The target is the 50S ribosomal protein L7Ae-like protein from a Bacillota bacterium.

Target sequence: MSAALTRLKSSPDKVVGLKQTMKAVRRGQAEIVFMARDAEPHVLRDLQKLCEELAVPIEWVASMDELGTAAGIQVGSASAALLRSE

Starting antibody Fv, numbered sequentially along each chain: VH: QVQLVQSGAEVKKPGASVKVSCKASGYTFTDNLISWVRQAPGQGIEWMGWISPKYGVTNYAQKVQGRVTMTTDRSTSTAYMDLRSLRSDDTAVYYCARLERIYSDPNHVINSPDVWGQGTTVTVSS VL: DVVMTQSPLSLPVTLGQPASISCRSSQSVVNSNGDIYLNWFQQRPGQSPRRLIYKASTRASGVPDRFSGSGSGTDFTLKISRVEAEDVGFYYCMQQLGIPATFGGGTKVEIK

The predicted pose of the binder on its target:
Amino acid sequence: MSAALTRLKSSPDKVVGLKQTMKAVRRGQAEIVFMARDAEPHVLRDLQKLCEELAVPIEWVASMDELGTAAGIQVGSASAALLRSE
Amino acid sequence: QVQLVQSGAEVKKPGASVKVSCKASGYTFTDNLISWVRQAPGQGIEWMGWISPKYGVTNYAQKVQGRVTMTTDRSTSTAYMDLRSLRSDDTAVYYCARLERIYSDPNHVINSPDVWGQGTTVTVSS
Amino acid sequence: DVVMTQSPLSLPVTLGQPASISCRSSQSVVNSNGDIYLNWFQQRPGQSPRRLIYKASTRASGVPDRFSGSGSGTDFTLKISRVEAEDVGFYYCMQQLGIPATFGGGTKVEIK
């Protein structure tokens, strides 16, 4: 498990799910974004493009189940973000 | 050719504000982030933040958070950095830089400063 | 913040001889995809920075082949195979995987 994913498990400053992750990135609040490799490519296409255009690092996670578990929810998730401290 | 041209040197007193401009040419202004850094006399380089001309999103270094505003004007292809409540330790050369999108493979991009403005000296003295 | 530590701080070299500058990061600047977020810049006296190397080892356009970069993870090196008079100035490494992006303290290259 990467250092970034370990931080996701332990940090209270995070968002989970595509809608919340997109919002955080659009607002400049995301420090790093996690994306699941087994999510359908079209689901993540706009988020991935946005992260690239806004220079937000992407950490790929093997599965939606792994990402959901790391993020502390009882369902799989296609994406999550750690938030910058203000 | 891609070029960033900055406004001229400024001398300010503590408590004042300064607004530095950075006019871009030779590329589509909205394609790339503009980063701002500064270099105090005899010191290294410190990142201040960046702005997306396309989305209006900003990201500021914590050290200047609350005192800095970065904006763009798409009609003139110009980025601005406004630093308020100036202190003597804000004395520096301020640079803008374009962040080039570099594709490491078809699915991955790295944003790297490839073109720099000539610098704007801001002196803050009592 | 990711701390970037350069060594040496000052590097006097004889013209035509090699120079080597080290940069170490406090954490990996390589993401899970293998992308390396490490740049090298040259700043000649009185000038703005110029990008020399990106992705640790890729020379920017127009940069002479006497400049080369290597390294991964946390340890990086910039080499100048034969120093020329025009190479005098400061050299900085920069990472941009962590936020904020951070620079090394710089290495002054000068002719002795």

Every structure and outcome here comes from computational prediction, and none from an assay.

## Candidate 1

Is the heavy Y55R + R101N variant predicted to bind the target more strongly? No, it appears to bind far more weakly than its parent, the starting design. Heavy Y55, in CDR-H2, lies against target R26, L50, E53 and L54 and hydrogen-bonds to E53, while heavy R101, in CDR-H3, only grazes target E52 and E53. The variant has no reliable modelled pose. Losing the well-connected aromatic ring is the likelier cause, though the two edits are not separated.

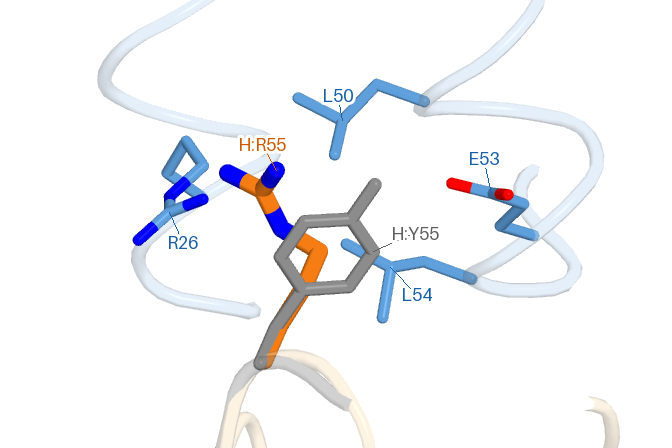
Heavy Y55R laid onto the parent's pose beside target R26, L50, E53 and L54, with the old side chain gray, the new one orange and target residues blue. Here and below, any dashes link polar atoms that lie close in one sampled model; a bond that most other predictions lack is treated as absent in the text.

## Candidate 2

How would heavy N107D change the interaction with the target? It is predicted to weaken it. This CDR-H3 position trades a backbone hydrogen bond to target Q48 for a salt bridge with target R37 and packing on W60. That looks attractive, but light L97 loses target P57 and light I99 loses target E31. Those losses may outweigh the new charge pair.

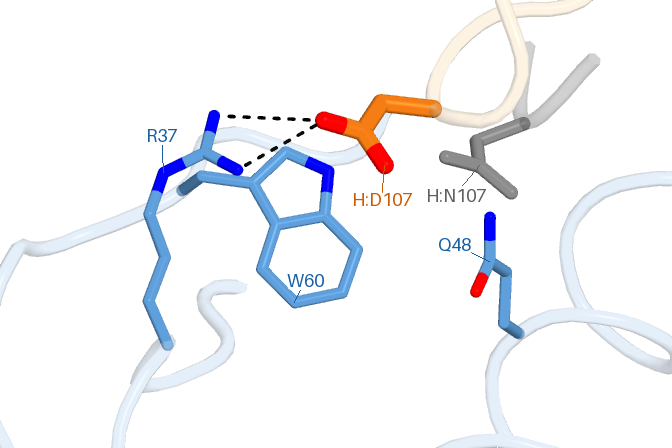
Heavy N107D with target R37, Q48 and W60.

## Candidate 3

Does heavy N111Q + light I99L affect how the antibody binds? It seems to: predicted binding improves, and this candidate becomes the parent. The longer glutamine in CDR-H3 keeps the hydrogen bond to the backbone of target E52 and the packing on A55. Light 99, in CDR-L3, gives up target E31 and R84. Heavy R101 now rests on target E53, but heavy N59 and Y60 lose hydrogen bonds to target R84, and light L97 leaves target P57. With so much lost, the contacts do not explain the gain.

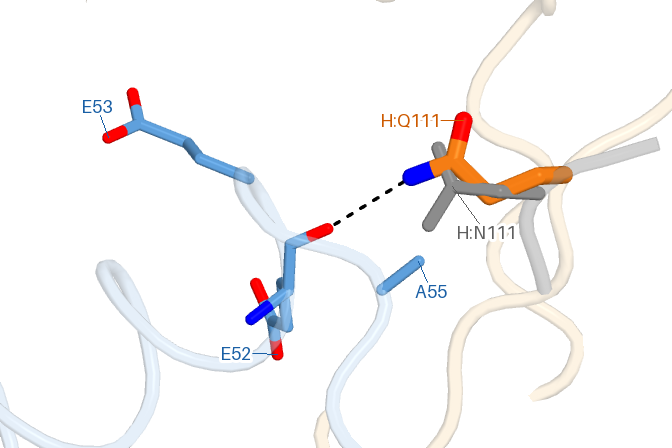
Heavy N111Q with target E52, E53 and A55.

## Candidate 4

Is heavy K54H + Y55M + V57I + N59Y predicted to bind more strongly? No, it appears to bind much more weakly. In the parent's CDR-H2, heavy K54 forms a salt bridge with target E53, heavy Y55 and V57 cover target L54, and heavy N59 brushes target R84. No dependable pose emerges for the variant. Histidine is mostly uncharged and methionine lacks tyrosine's hydroxyl, so both polar links to target E53 are probably at risk.

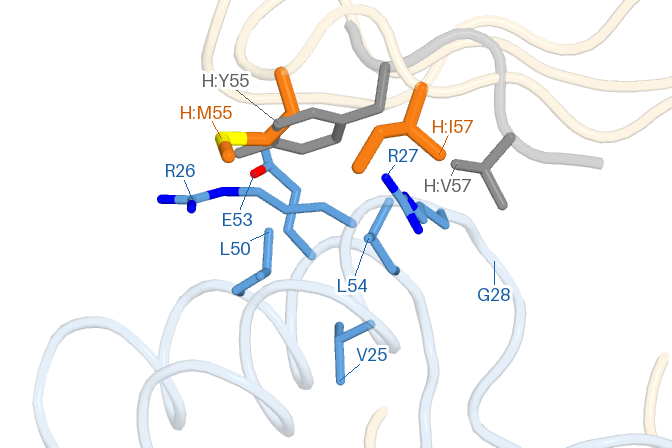
Heavy Y55M + V57I with target residues including R26, L50, E53 and L54.

## Candidate 5

How would heavy N107T + V109D change the interaction? It is expected to weaken it greatly. Threonine packs on target W60, which the asparagine hardly reached. However, heavy V109 lies against target E52, and aspartate there puts two negative charges side by side. That repulsion is the most plausible explanation.

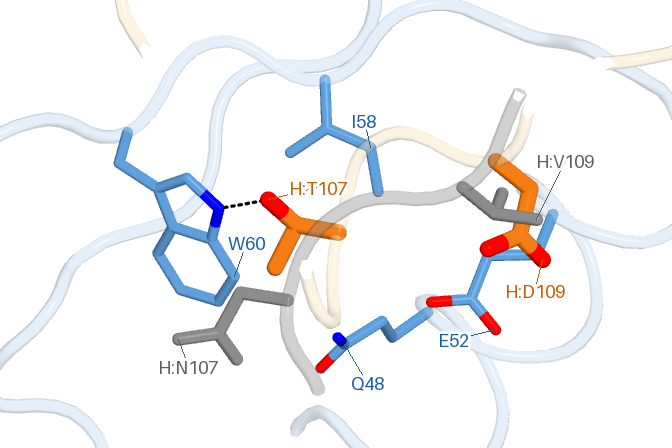
Heavy N107T + V109D with target Q48, E52, I58 and W60.

## Candidate 6

Does heavy R101L + Y103R + D105S + N107D affect binding? It seems to: predicted binding improves, and all four CDR-H3 edits pass into the new parent. Heavy R103 forms a salt bridge with target E52, which the tyrosine only skimmed. Heavy D107 pairs with target R37, packs on W60 and hydrogen-bonds to it through the backbone. Heavy L101 keeps the packing on target E53, and heavy 105 has no steady contact either way.

Complementary charges plausibly help, though no single edit can take the credit. Heavy N107D alone fared worse in the starting design, so its value may depend on its neighbours.

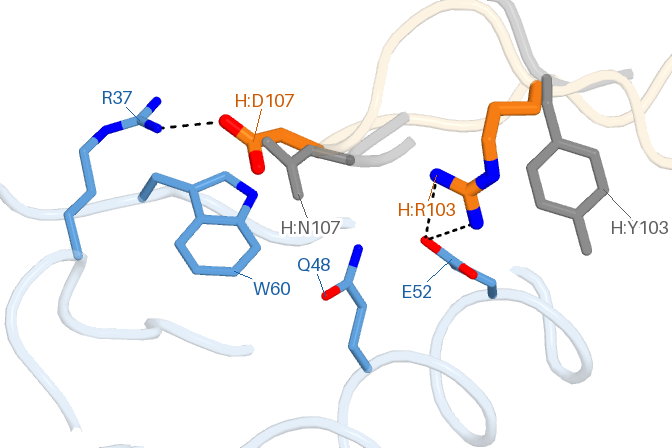
Heavy N107D + Y103R with target R37, Q48, E52 and W60.

## Candidate 7

Is light T58N predicted to bind more strongly? No, it appears comparable, and the parent stays. Neither threonine nor asparagine at this CDR-L2 position makes steady contact with the target, so exchanging these small polar side chains probably matters little.

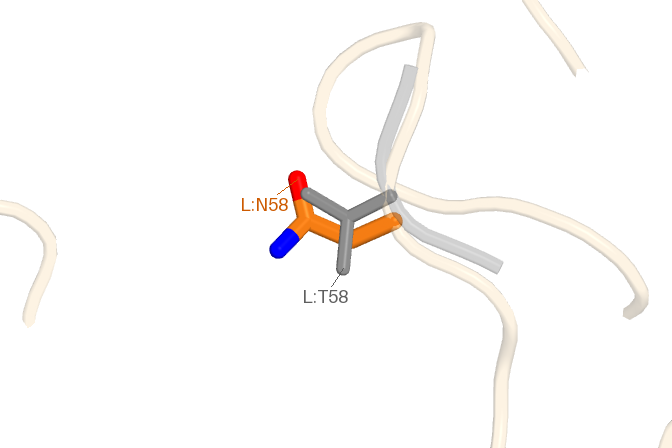
Light T58N, with no target residue near enough to draw.

## Candidate 8

How would heavy L33V + D107H change the interaction? It is predicted to weaken it sharply. Histidine still packs on target W60 but loses the salt bridge with target R37, and its backbone bond shifts from W60 to Q48. Heavy V33, in CDR-H1, packs on target L54, which the leucine only grazed. Light S32 and N33 gain hydrogen bonds, while heavy Y55 leaves target R26 and heavy W50 leaves target A55. The new contacts apparently cannot make up for the lost charge pair and packing.

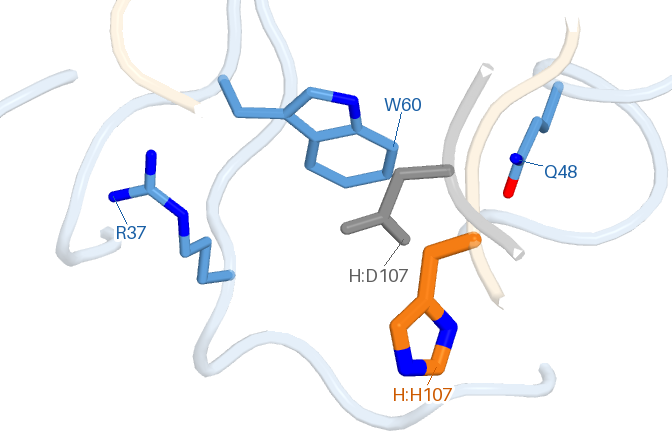
Heavy D107H with target R37, Q48 and W60.

## Candidate 9

Does heavy S52P + P106M affect binding? It seems to: predicted binding weakens greatly. Heavy 106 keeps its backbone hydrogen bond to target Q48. Heavy P52 presses on target L54, which the serine scarcely met, but heavy W50 and V57 both lose L54, and heavy Y55 loses target R26. Proline restricts the backbone, so adding one and removing another may reshape both loops.

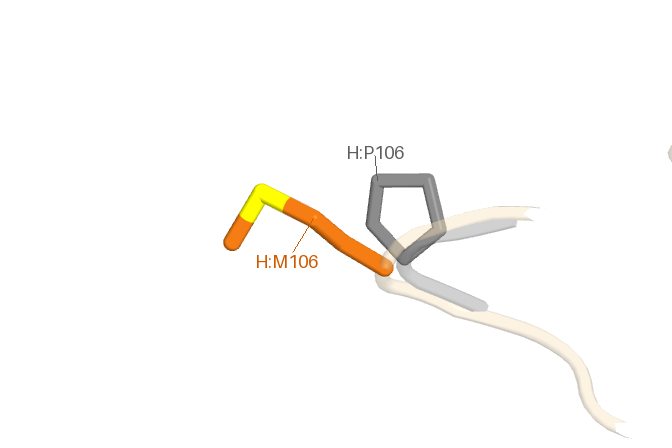
Heavy P106M, with no target residue near enough to draw.

## Candidate 10

Is heavy Y55V predicted to bind more strongly? No, it appears to bind far more weakly. Tyrosine spans target R26, L50, E53 and L54, with hydrogen bonds to E53 and, through the backbone, R26. Valine reaches only target L54, and neighbouring heavy V57 loses its hold there. This lone edit suggests that hydrophobicity is not enough: the site seems to need the ring's reach and perhaps its hydroxyl.

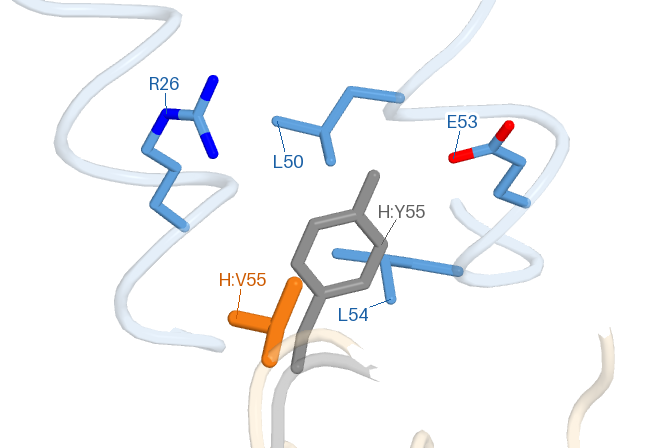
Heavy Y55V with target R26, L50, E53 and L54.

## Candidate 11

How would heavy R103Y + S105D + Q111I + light N33L change the interaction? It is expected to weaken it severely. Heavy 105 and light 33 have no steady target contact in the parent, but heavy R103 and Q111 both engage target E52, one by charge and one by a hydrogen bond to its backbone. Tyrosine lacks the charge, and isoleucine's side chain cannot hydrogen-bond. That may be why the variant cannot be placed with confidence.

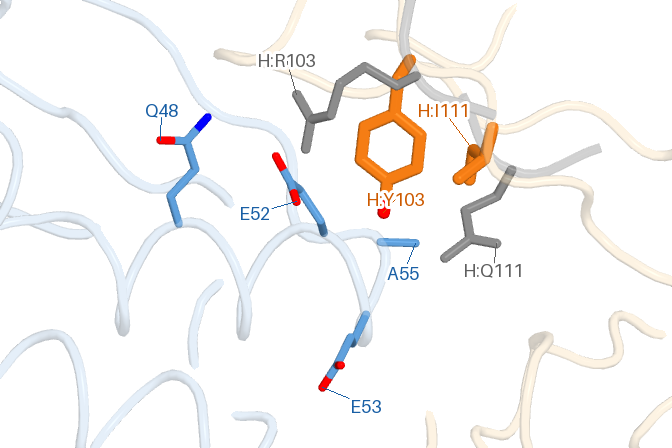
Heavy Q111I + R103Y with target Q48, E52, E53 and A55.

## Candidate 12

Does heavy L33N + N59Y + D107E + H108I affect binding? It seems to: predicted binding weakens. Glutamate preserves the links to target R37 and W60 and adds a backbone bond to Q48. Heavy N33 hydrogen-bonds to the backbone of target E53, heavy Y59 packs on target R84, and heavy 108 stays marginal. Only the packing of heavy W50 on target A55 disappears, so the contacts offer little explanation.

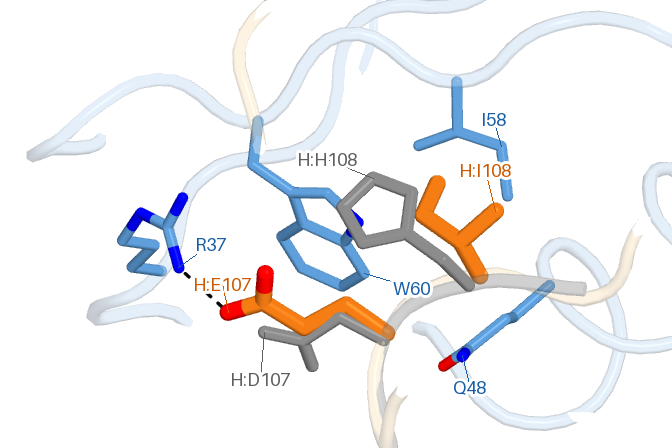
Heavy D107E + H108I with target R37, Q48, I58 and W60.

## Candidate 13

Is light P100T predicted to bind more strongly? Yes, it appears to, and it becomes the parent. Neither side chain makes steady contact with the target, yet adjacent light L99 now packs on target V56 and R84, and heavy N59 regains its hydrogen bond to R84. Removing the proline may let CDR-L3 settle against the target, an indirect benefit.

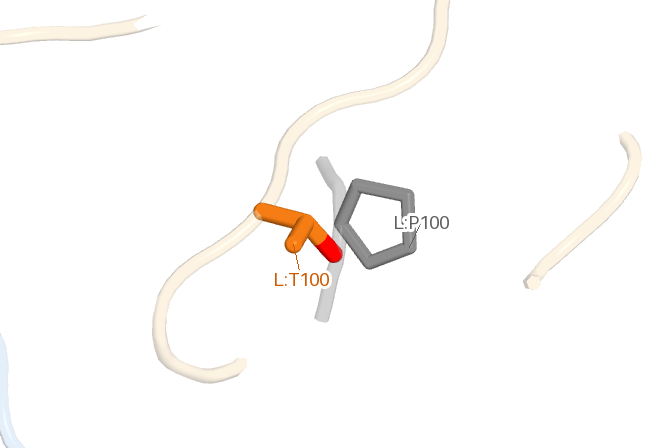
Light P100T, with no target residue near enough to draw.

## Candidate 14

How would heavy W50V + S52T + N59Y + light S32D change the interaction? It is predicted to weaken it drastically, and the modelled pose becomes unreliable. In the parent, heavy W50 covers target L54, heavy S52 grazes it, and heavy N59 hydrogen-bonds to target R84. Valine offers far less surface than tryptophan, and tyrosine may not reproduce that bond. Light S32D also brings an acid near target E59. Any of these could contribute.

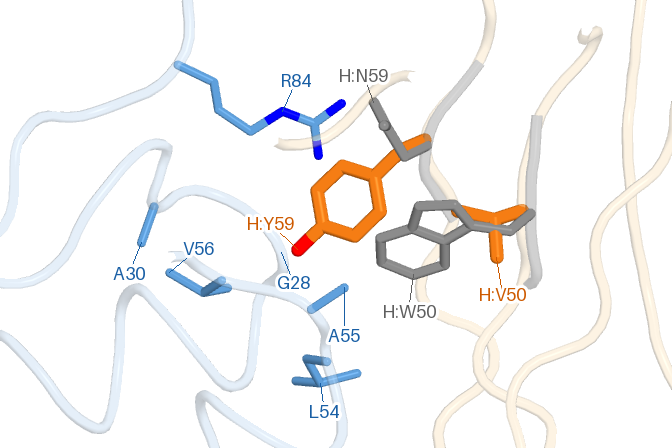
Heavy N59Y + W50V laid onto the parent's pose, with target residues including L54, A55, V56 and R84.

## Candidate 15

Does heavy W50I + S52F + D107Q + light L99T affect binding? It seems to: predicted binding falls steeply. Heavy I50 loses target L54. Heavy F52 takes up target E53 and L54 while heavy Y55 loses both, as though the new ring crowds out the old. Neutral heavy Q107 keeps target W60 but loses the R37 salt bridge, and light T99 moves from target V56 and R84 to A55. Several anchors go at once, so the blame cannot be divided.

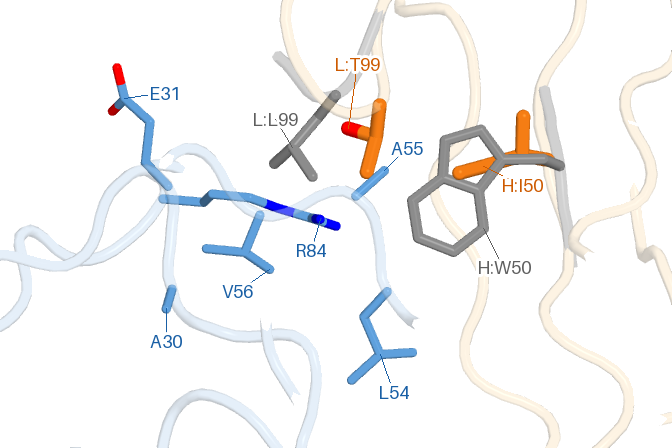
Light L99T + heavy W50I with target residues including L54, A55, V56 and R84.

## Candidate 16

Is heavy L99E + V109L predicted to bind more strongly? No, it appears to bind much more weakly. The antibody adopts a different pose, with heavy 109 meeting target E66 instead of E52. Heavy 99 has no steady target contact before or after. A new charge at the base of CDR-H3, or extra bulk at heavy 109, may unsettle the original fit.

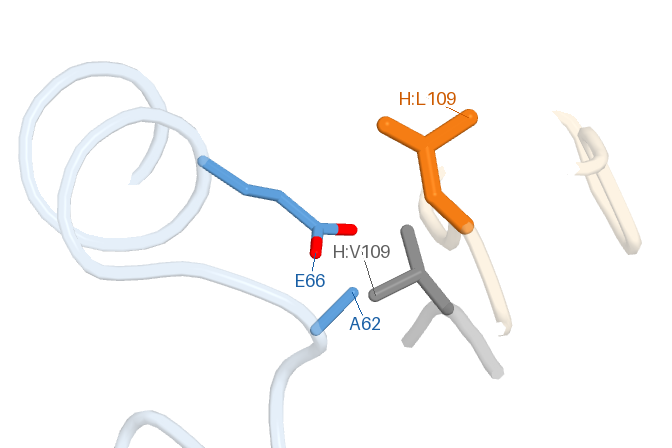
Heavy V109L, with the parent laid onto the new pose beside target A62 and E66.

## Candidate 17

How would heavy P106G + light L99F change the interaction? It is expected to weaken it. Phenylalanine extends the packing from target V56 and R84 to A30 and E31. However, heavy 106 loses its backbone bond to target Q48, and heavy D107 lets go of target R37 and W60. Flexible glycine may loosen a loop that proline held in place, though the larger ring could also shift the antibody.

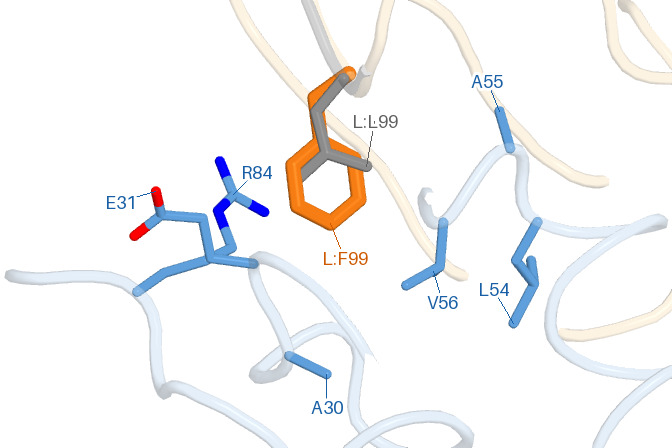
Light L99F with target residues including A30, E31, V56 and R84.

## Candidate 18

Does heavy L33T + S52G affect binding? It seems to: predicted binding weakens greatly, leaving no trustworthy pose. Heavy L33 only skims target E53, L54 and A55, and heavy S52 only skims L54. Such light contacts do not explain the drop, though these residues may support the loops around them.

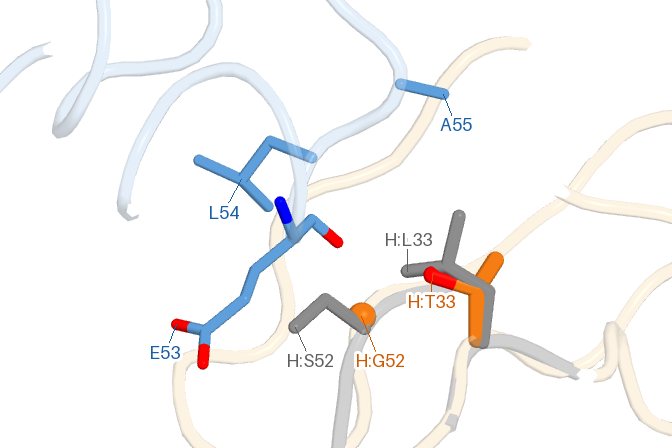
Heavy L33T + S52G laid onto the parent's pose beside target E53, L54 and A55.

## What does this target want?

Candidate 13 is the best design overall, with a confidently modelled interface and far stronger predicted binding than the start. It carries heavy R101L + Y103R + D105S + N107D + N111Q and light I99L + P100T.

Final sequence: VH: QVQLVQSGAEVKKPGASVKVSCKASGYTFTDNLISWVRQAPGQGIEWMGWISPKYGVTNYAQKVQGRVTMTTDRSTSTAYMDLRSLRSDDTAVYYCARLELIRSSPDHVIQSPDVWGQGTTVTVSS VL: DVVMTQSPLSLPVTLGQPASISCRSSQSVVNSNGDIYLNWFQQRPGQSPRRLIYKASTRASGVPDRFSGSGSGTDFTLKISRVEAEDVGFYYCMQQLGLTATFGGGTKVEIK

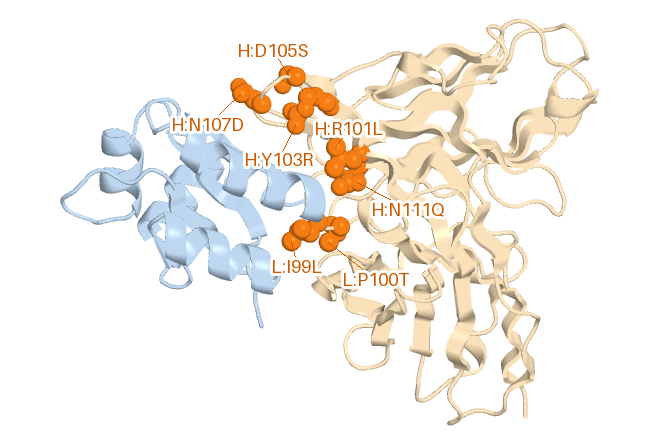
The final complex, with the target pale blue, the antibody pale orange and side chains that differ from the start as orange spheres.

The predictions favor covering target L54 with heavy W50, Y55 and V57, while heavy K54 and Y55 make polar links to target E53. The evidence is clearest for tyrosine at heavy 55.

In CDR-H3, they favor a combination: positive heavy R103 against target E52, negative heavy D107 against target R37 and W60, and heavy Q111 bonding to the backbone of target E52. Nonpolar heavy L101 and V109 pack on the same helix, and heavy P106 bonds to target Q48. At target V56 and R84, they favor light L99 with threonine beside it, and heavy N59 as a hydrogen-bond partner for R84.

They argue against shrinking the CDR-H2 aromatics, placing an acid beside target E52 or removing the salt bridges. Every candidate that altered heavy L33, S52 or P106 also fared worse, though always with other edits present. A new contact seems worth having only if the existing anchors survive it.